# Side-chain substitutions in a minibinder for DNA topoisomerase IV

The target, DNA topoisomerase IV: MKKIVLLIPILLLFTACYSPQRDCVQFKTGSFQFESYLNGELVTSTFVRNDSIEIDRFQGKTDTSSVRWINDCEYIVKNLNPKNMAEEKPLHIKILTTDRNSYTFEYGLVGQTKKQKGSVTKID

The starting binder: GRKLKKVVRIRVYYDPEKKEFVIRIREEKDGKVTEKEYDFKNLMNFFLGLGVIILEAADGDDAEIEKRPVKKKEGDLVLLQEIVIRVYED

Predicted complex (target, then binder):
């Protein structure tokens, strides 16, 4: 009985030391994979981000956007070579959850309250 | 009963030669038709743009959204999805 009581506090210490944290800073730069579904099929692209630029690659084509972080977890992205008026609109990105190599995010037009969600995996 | 205010039909295509997504939008409201087309070379911009287009089309509180998976060649394009949004008056 006393030996079992001693083991319970030690086990609680291990659970208390494990606290998931949102760590957005690790995702400010690097190589990433964006995944989404279209018609039930997985569609993917890759992109590279540094302090100010994001370069997306999809099926051998590239596209470049500016990146401006407003805090550790939120940034504004704007396409630098927009094909149309919809691509000219800057988007607000907010990282919602993180783990060791991935994050979920929400996005929308700057100044709008309606949001959509996505996920990204760091591949480097 | 509910009165239909507008119908918005969104068709999502892929252009395999240009490797781009194309979104065609047809809105019918009060007997008038408007049409728009956007093309996207960036996958994230395509999904963000499609999301914004759907949200703007469903601008009323009483909207029905129907998504139809399709895979059909139409000329040089492949139709991948049709989205029909019906908006009703309160």
């Amino acid at each position: 009985m006393k030996k079992i009581v001693l083991l319970i506090p030690i086990l609680l210490l291990f659970t208390a030391c494990y606290s998931p944290q949102r760590d957005c800073v690790q995702f400010k730069t690097g190589s990433f994979q964006f995944e989404s579904y279209l018609n039930g099929e997985l569609v993917t692209s890759t992109f590279v981000r540094n302090d100010s630029i994001e370069i997306d690659r999809f099926q051998g084509k590239t596209d470049t956007s500016s990146v401006r972080w407003i805090n550790d977890c939120e940034y504004i992205v704007k396409n630098l070579n927009p094909k149309n008026m919809a691509e000219e609109k800057p988007l607000h990105i907010k990282i919602l959850t993180t783990d060791r190599n991935s994050y979920t995010f929400e996005y929308g037009l700057v100044g709008q309250t309606k949001k959509q969600k996505g996920s990204v995996t760091k591949i480097d | 009963g509910r009165k239909l205010k507008k119908v918005v039909r969104i068709r999502v295509y892929y252009d395999p030669e240009k490797k781009e997504f194309v979104i065609r939008i047809r809105e019918e409201k009060d007997g008038k038709v408007t049409e728009k087309e956007y093309d996207f070379k960036n996958l994230m911009n395509f999904f963000l743009g499609l999301g914004v287009i759907i949200l703007e089309a469903a601008d009323g509180d009483d909207a029905e959204i129907e998504k139809r998976p399709v895979k059909k060649k139409e000329g040089d394009l492949v139709l991948l999805q049709e989205i029909v949004i019906r908006v009703y008056e309160d």

All structures and binding effects here are computed rather than measured, and would need checking at the bench.

## 1. Tyr38→Ser/Pro69→Asp

Incorporating Tyr38→Ser/Pro69→Asp is predicted to leave affinity about the same. On the binder's third strand, serine gives up the tyrosine's contact with target Asn84 and Ala86, while Asp69, on the fourth, settles closer to target Asn39. Either both effects are small or they cancel. The starting design remains the reference.

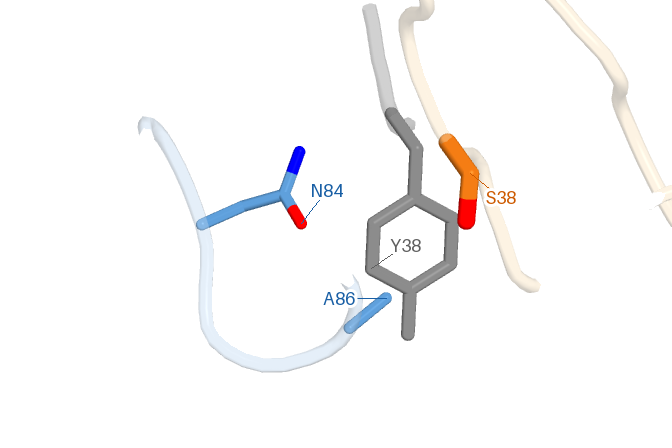
Tyr38→Ser beside target Asn84 and Ala86, with the old side chain gray, the new one orange and target residues blue. These views use one predicted model apiece and draw its polar contacts as dashes; a bond that most other predictions lack is treated as absent in the text.

## 2. Lys41→Ile

The way I read the prediction, Lys41→Ile is a gain for binding. This loop lysine forms a salt bridge with target Asp63 and a hydrogen bond to the backbone of target Asn81, but also lies against target Lys83. Isoleucine trades those bonds for contact with target Lys61 and Lys83. It probably suits their hydrocarbon stems while removing a positive charge from an already positive spot. This variant becomes the reference.

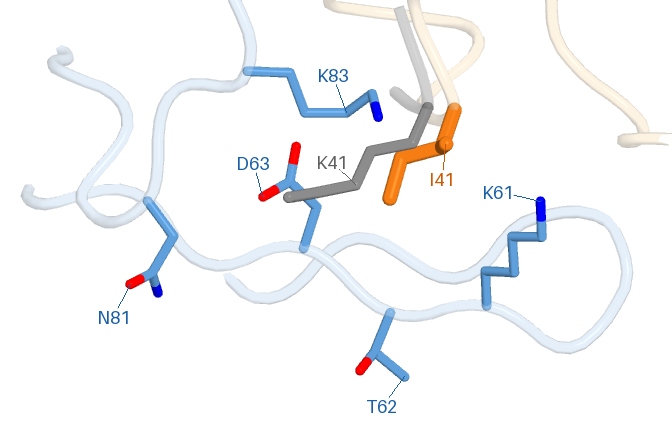
Lys41→Ile among target Lys61, Asp63, Asn81 and Lys83.

## 3. Leu48→Asp

If Leu48→Asp is applied, predicted binding goes down. From the binder's helix, leucine rests on target Leu91, Phe105 and Tyr107. Aspartate loses Phe105 and picks up target Leu109, so its charge sits in greasy surroundings, where shedding water is likely costly. The leucine stays.

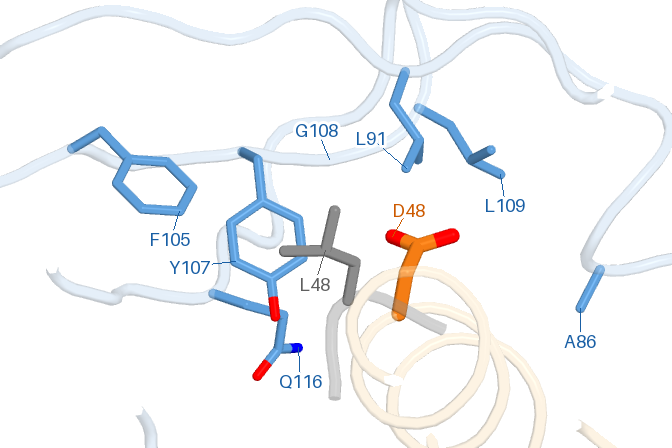
Leu48→Asp with target Leu91, Phe105, Tyr107 and Leu109.

## 4. Phe21→Tyr/Met44→Val

Given Phe21→Tyr/Met44→Val, the model expects diminished binding. Tyr21, on the second strand, keeps the phenylalanine's contacts with target Leu38 and Phe58. In the helix, methionine reaches target Phe34, Phe47 and Phe105, whereas valine meets only Phe34 and Asp56. I suspect the shorter reach, though the added hydroxyl could also hurt. Neither is kept.

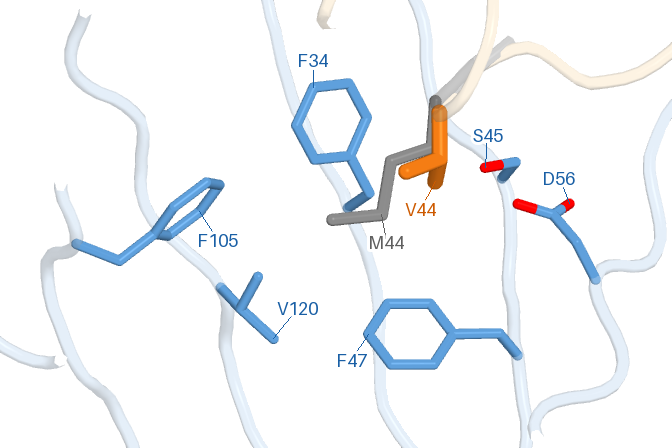
Met44→Val near target Phe34, Phe47, Asp56 and Phe105.

## 5. Asn42→Asp/Leu55→Lys

Incorporating Asn42→Asp/Leu55→Lys is expected to reduce affinity. The loop asparagine hydrogen-bonds to target Asp56 and Asp63; aspartate loses those bonds and brings a like charge close to Asp56. Helical Leu55 lies along target Lys114, Lys115 and Gln116, while its lysine replacement touches only Lys114. Both substitutions plausibly add repulsion, and the binder shifts on the target. The reference stands.

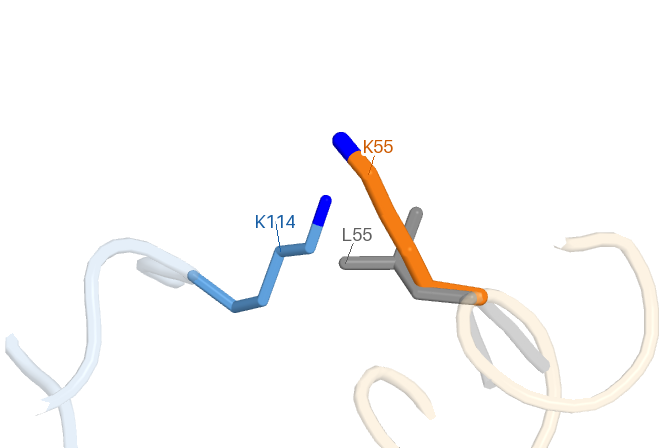
Leu55→Lys beside target Lys114, with the old binder superimposed on the new pose.

## 6. Asp39→Gln/Leu43→Asp

As I see it, Asp39→Gln/Leu43→Asp is a predicted loss for binding. Gln39, on the third strand, retains the backbone hydrogen bond to target Asn84 but not the salt bridge to Lys83. In the helix, Asp43 loses the leucine's contact with target Phe34 and Thr44 and puts a charge against target Val43 and Phe58. Either could be responsible, and both are dropped.

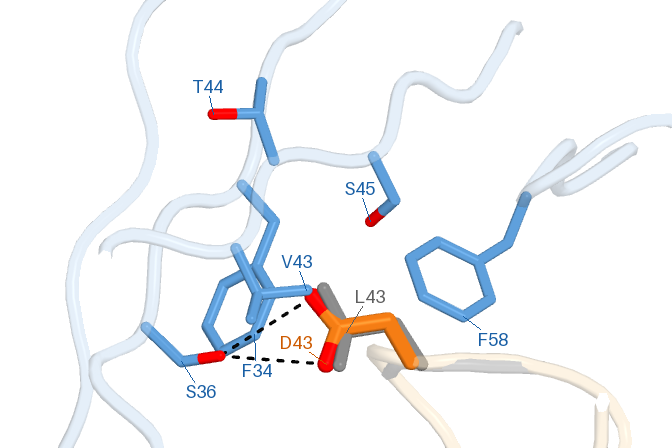
Leu43→Asp with target Phe34, Val43, Thr44, Ser45 and Phe58.

## 7. Phe21→Met/Phe40→Val

If Phe21→Met/Phe40→Val goes into the binder, predicted binding falls sharply. In the reference, binder Phe21 sits against target Leu38 and Phe58, and binder Phe40, on the third strand, against target Glu87. The variant cannot be placed reliably, so there are no new contacts to interpret. Removing both rings may undermine the interface or the binder's own fold. The reference is unchanged.

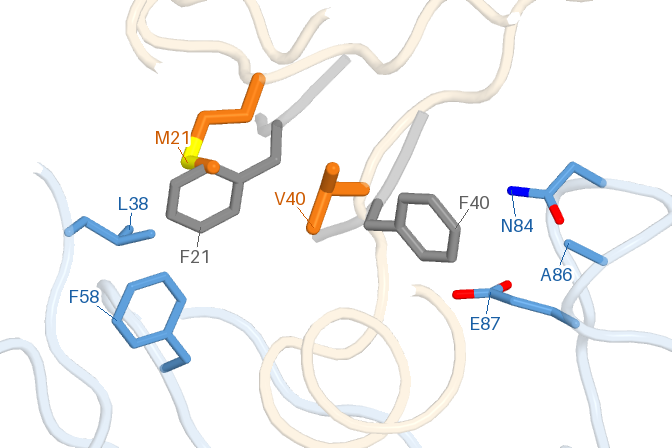
Phe21→Met/Phe40→Val overlaid on the earlier design's pose, with target Leu38, Phe58 and Glu87.

## 8. Phe40→Arg/Leu80→His

Given Phe40→Arg/Leu80→His, weaker binding is expected. Arginine still leans on target Glu87, but forms no salt bridge despite the opposite charge. His80, on the fifth strand, keeps the backbone bond to target Asn39 and adds contact with target Leu38. These contacts don't explain the decline, and the pair is discarded.

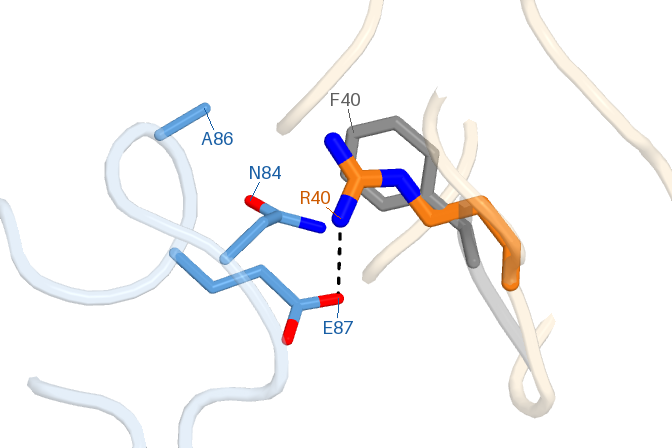
Phe40→Arg near target Asn84, Ala86 and Glu87.

## 9. Phe40→Gln/Gly51→Asn

Incorporating Phe40→Gln/Gly51→Asn is predicted to cut affinity severely. Gln40 adds a hydrogen bond to target Glu87, and Asn51 touches and hydrogen-bonds to target Gln116, which the helical glycine engages through a backbone bond. Elsewhere, binder Asp39 loses its backbone bond to target Asn84. The new polar contacts may not repay the missing ring, or a side chain at 51 may crowd the helix's approach. Neither is carried forward.

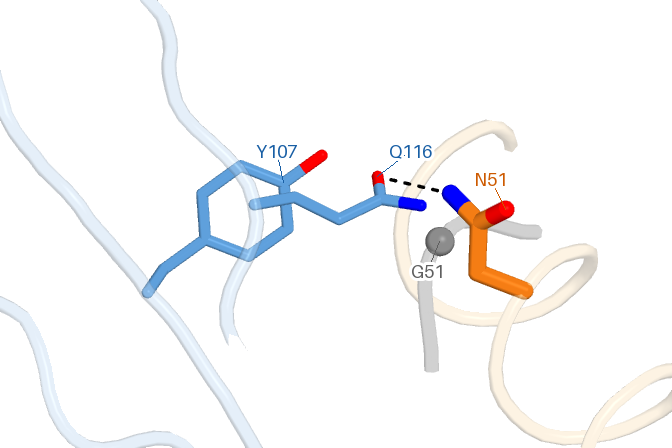
Gly51→Asn next to target Tyr107 and Gln116.

## 10. Leu43→Gly/Gly49→Gln

To my eye, Leu43→Gly/Gly49→Gln is a large predicted gain for binding. Glycine gives up the leucine's broad contact with target Phe34, Val43, Thr44, Ser45 and Phe58. Gln49 grazes target Ala86, Glu87 and Leu91 from a helix position that had no steady partner. Meanwhile, binder Met44 gains a backbone bond to target Ser45, and binder Phe47 meets target Ser36. Less bulk at 43 may let the helix seat better, but the substitutions' contributions can't be separated. This is the new reference.

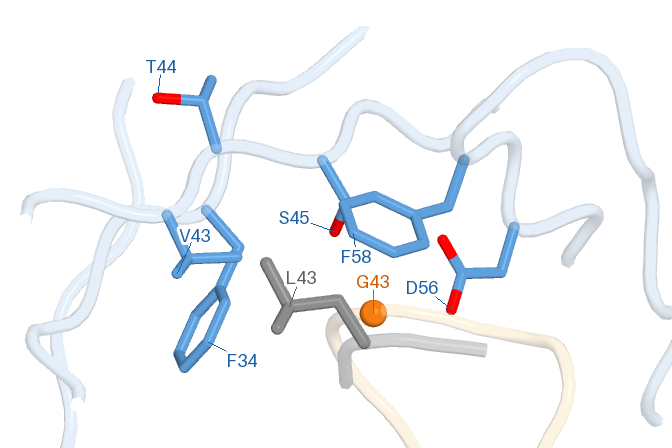
Leu43→Gly with target Phe34, Val43, Ser45, Asp56 and Phe58.

## 11. Gly43→Pro

If Gly43→Pro is applied, modelled binding stays roughly flat. Proline, often tolerated at the start of a helix, fits against target Val43, Ser45 and Phe58, where glycine makes little contact. Binder Met44 loses its backbone bond to target Ser45, however, which may offset the extra packing. Glycine stays.

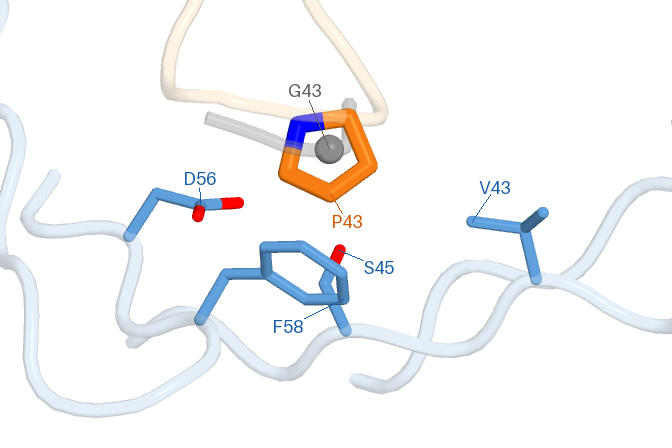
Gly43→Pro with target Val43, Ser45, Asp56 and Phe58.

## 12. Glu20→Ala/Phe40→Ala

Given Glu20→Ala/Phe40→Ala, the model anticipates poorer binding. On the second strand, Ala20 forfeits the glutamate's salt bridge to target Lys83 and only brushes Lys61. Ala40 touches target Lys83 instead of Glu87, and binder Ile41 loses contact with Lys83. Both truncations could plausibly loosen this region, and the reference holds.

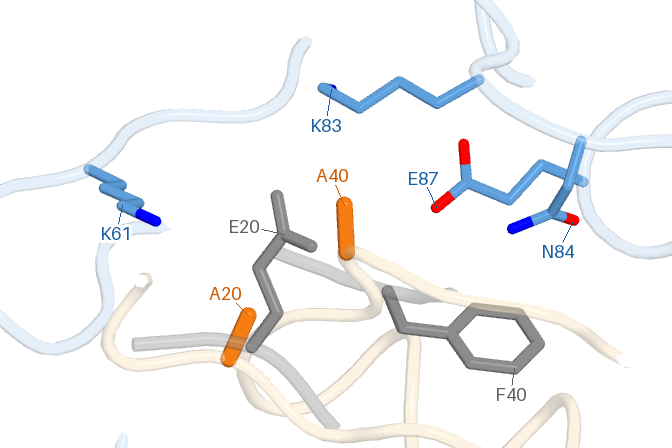
Glu20→Ala/Phe40→Ala near target Lys61, Lys83, Asn84 and Glu87.

## 13. Phe40→Tyr/Leu48→Asn

Incorporating Phe40→Tyr/Leu48→Asn is expected to reduce affinity greatly. Tyrosine keeps the ring's contact with target Glu87 and adds Asn84. Asn48 stays beside target Leu91 and Tyr107 but loses Phe105. Since aspartate alone at 48 also lowers predicted binding, I suspect another polar group in this hydrophobic patch, though the tyrosine may contribute. Both are set aside.

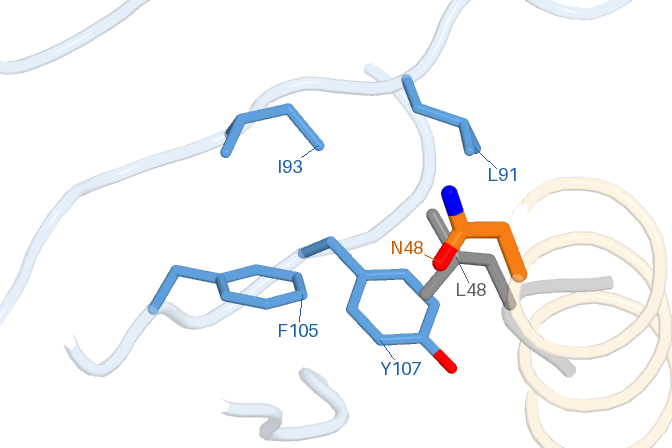
Leu48→Asn with target Leu91, Ile93, Phe105 and Tyr107.

## 14. Lys71→Arg

My reading is that Lys71→Arg is a non-event for predicted binding. Both side chains are long and positive, and from the fourth strand either one only skims target Asn39, so little changes. The reference keeps its lysine.

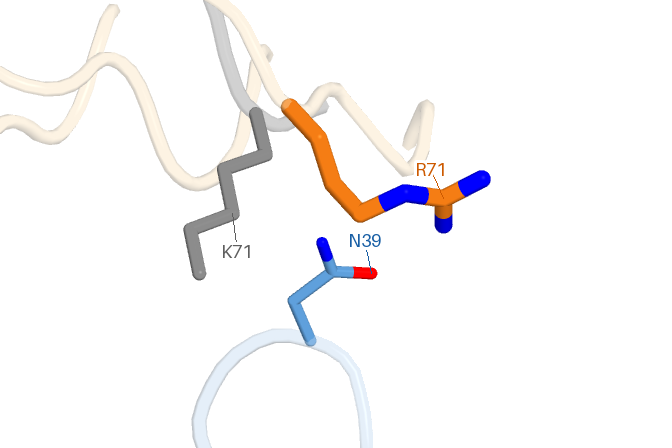
Lys71→Arg beside target Asn39.

## 15. Asp39→Arg/Met44→Lys

If Asp39→Arg/Met44→Lys is introduced, predicted binding goes up. Arg39 loses the salt bridge to target Lys83 but preserves the backbone bond to Asn84. Lys44 retains the methionine's contacts with target Phe34 and Phe47 and adds salt bridges to target Glu54 and Asp56. A long nonpolar stem with a charged tip seems well matched to aromatics bordered by acids, although no variant isolates it. The pair becomes the reference.

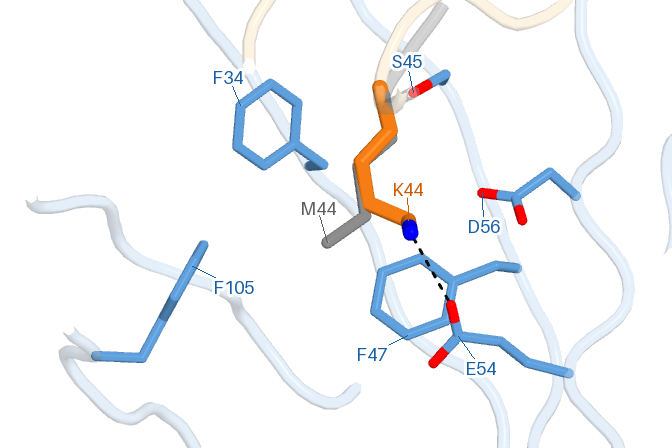
Met44→Lys among target Phe34, Ser45, Phe47, Glu54 and Asp56.

## 16. Leu80→Gln

Given Leu80→Gln, the model expects essentially unaltered binding. Like leucine, glutamine lies against target Leu38 and keeps the backbone bond to target Asn39, an interaction that needs no particular side chain. The substitution is not adopted.

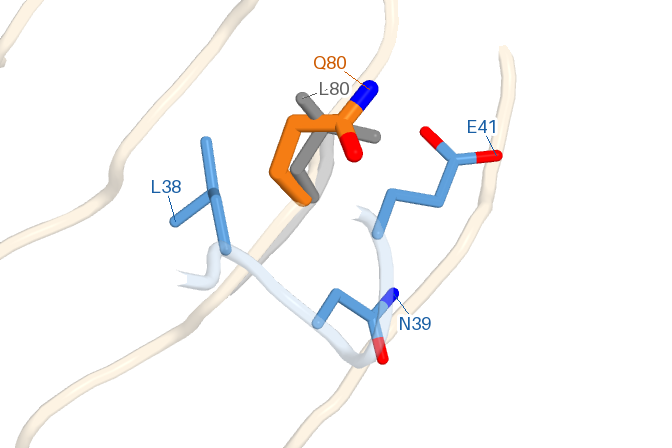
Leu80→Gln near target Leu38, Asn39 and Glu41.

## 17. Phe40→Leu/Leu80→Gln

Incorporating Phe40→Leu/Leu80→Gln is predicted to lower affinity. Gln80 again keeps its contacts and is neutral alone, which points to Leu40. Leucine still touches target Glu87, but binder Tyr14 and Lys19 lose contacts with target Gln59. The phenylalanine may help position the binder in a way leucine cannot. The reference stays.

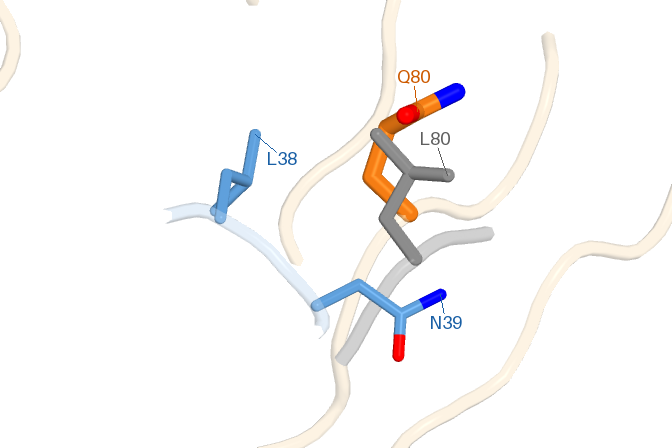
Leu80→Gln with target Leu38 and Asn39.

## What this target wants from a binder

The best design is variant 15, which carries Asp39→Arg, Lys41→Ile, Leu43→Gly, Met44→Lys and Gly49→Gln and is predicted to bind far better than the start.

Its sequence: GRKLKKVVRIRVYYDPEKKEFVIRIREEKDGKVTEKEYRFINGKNFFLQLGVIILEAADGDDAEIEKRPVKKKEGDLVLLQEIVIRVYED

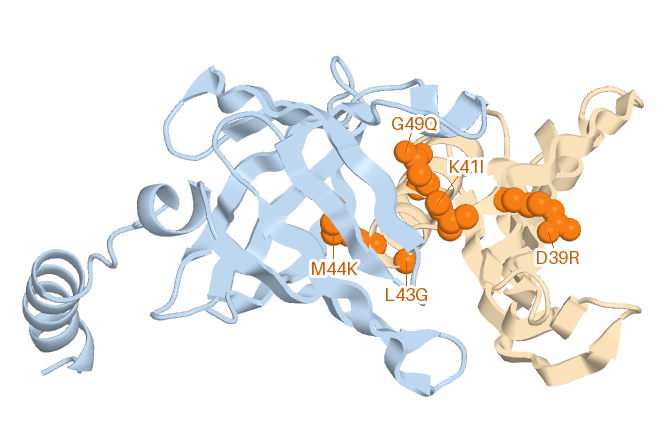
The final complex, with the target pale blue, the binder pale orange and side chains that differ from the start as orange spheres.

The predictions favor a hydrophobic core of contacts. Binder Phe21, Phe46 and Phe47 gather around target Leu38, while binder Leu48 and Val52 cover target Leu91, Tyr107 and Leu109, and Leu55 lies along target Lys114 to Gln116. Keep position 48 nonpolar. Keep Phe40 against target Glu87 too: every variant replacing it fares worse, though always with a second substitution present.

Around that core, the predictions favor isoleucine at binder position 41 between the target's lysines, asparagine at 42 for target Asp56 and Asp63, and a long side chain at 44, with lysine reaching both aromatics and acids. Position 43 accepts glycine or proline alongside Gln49, which bonds to the backbone of target Ala86. Position 51 is safest left as glycine, while 71 and 80 show some tolerance.

The things to avoid are charged or polar groups in the patch around binder Leu48 and, more tentatively, an acid at binder position 42 or 43 or a lysine at 55.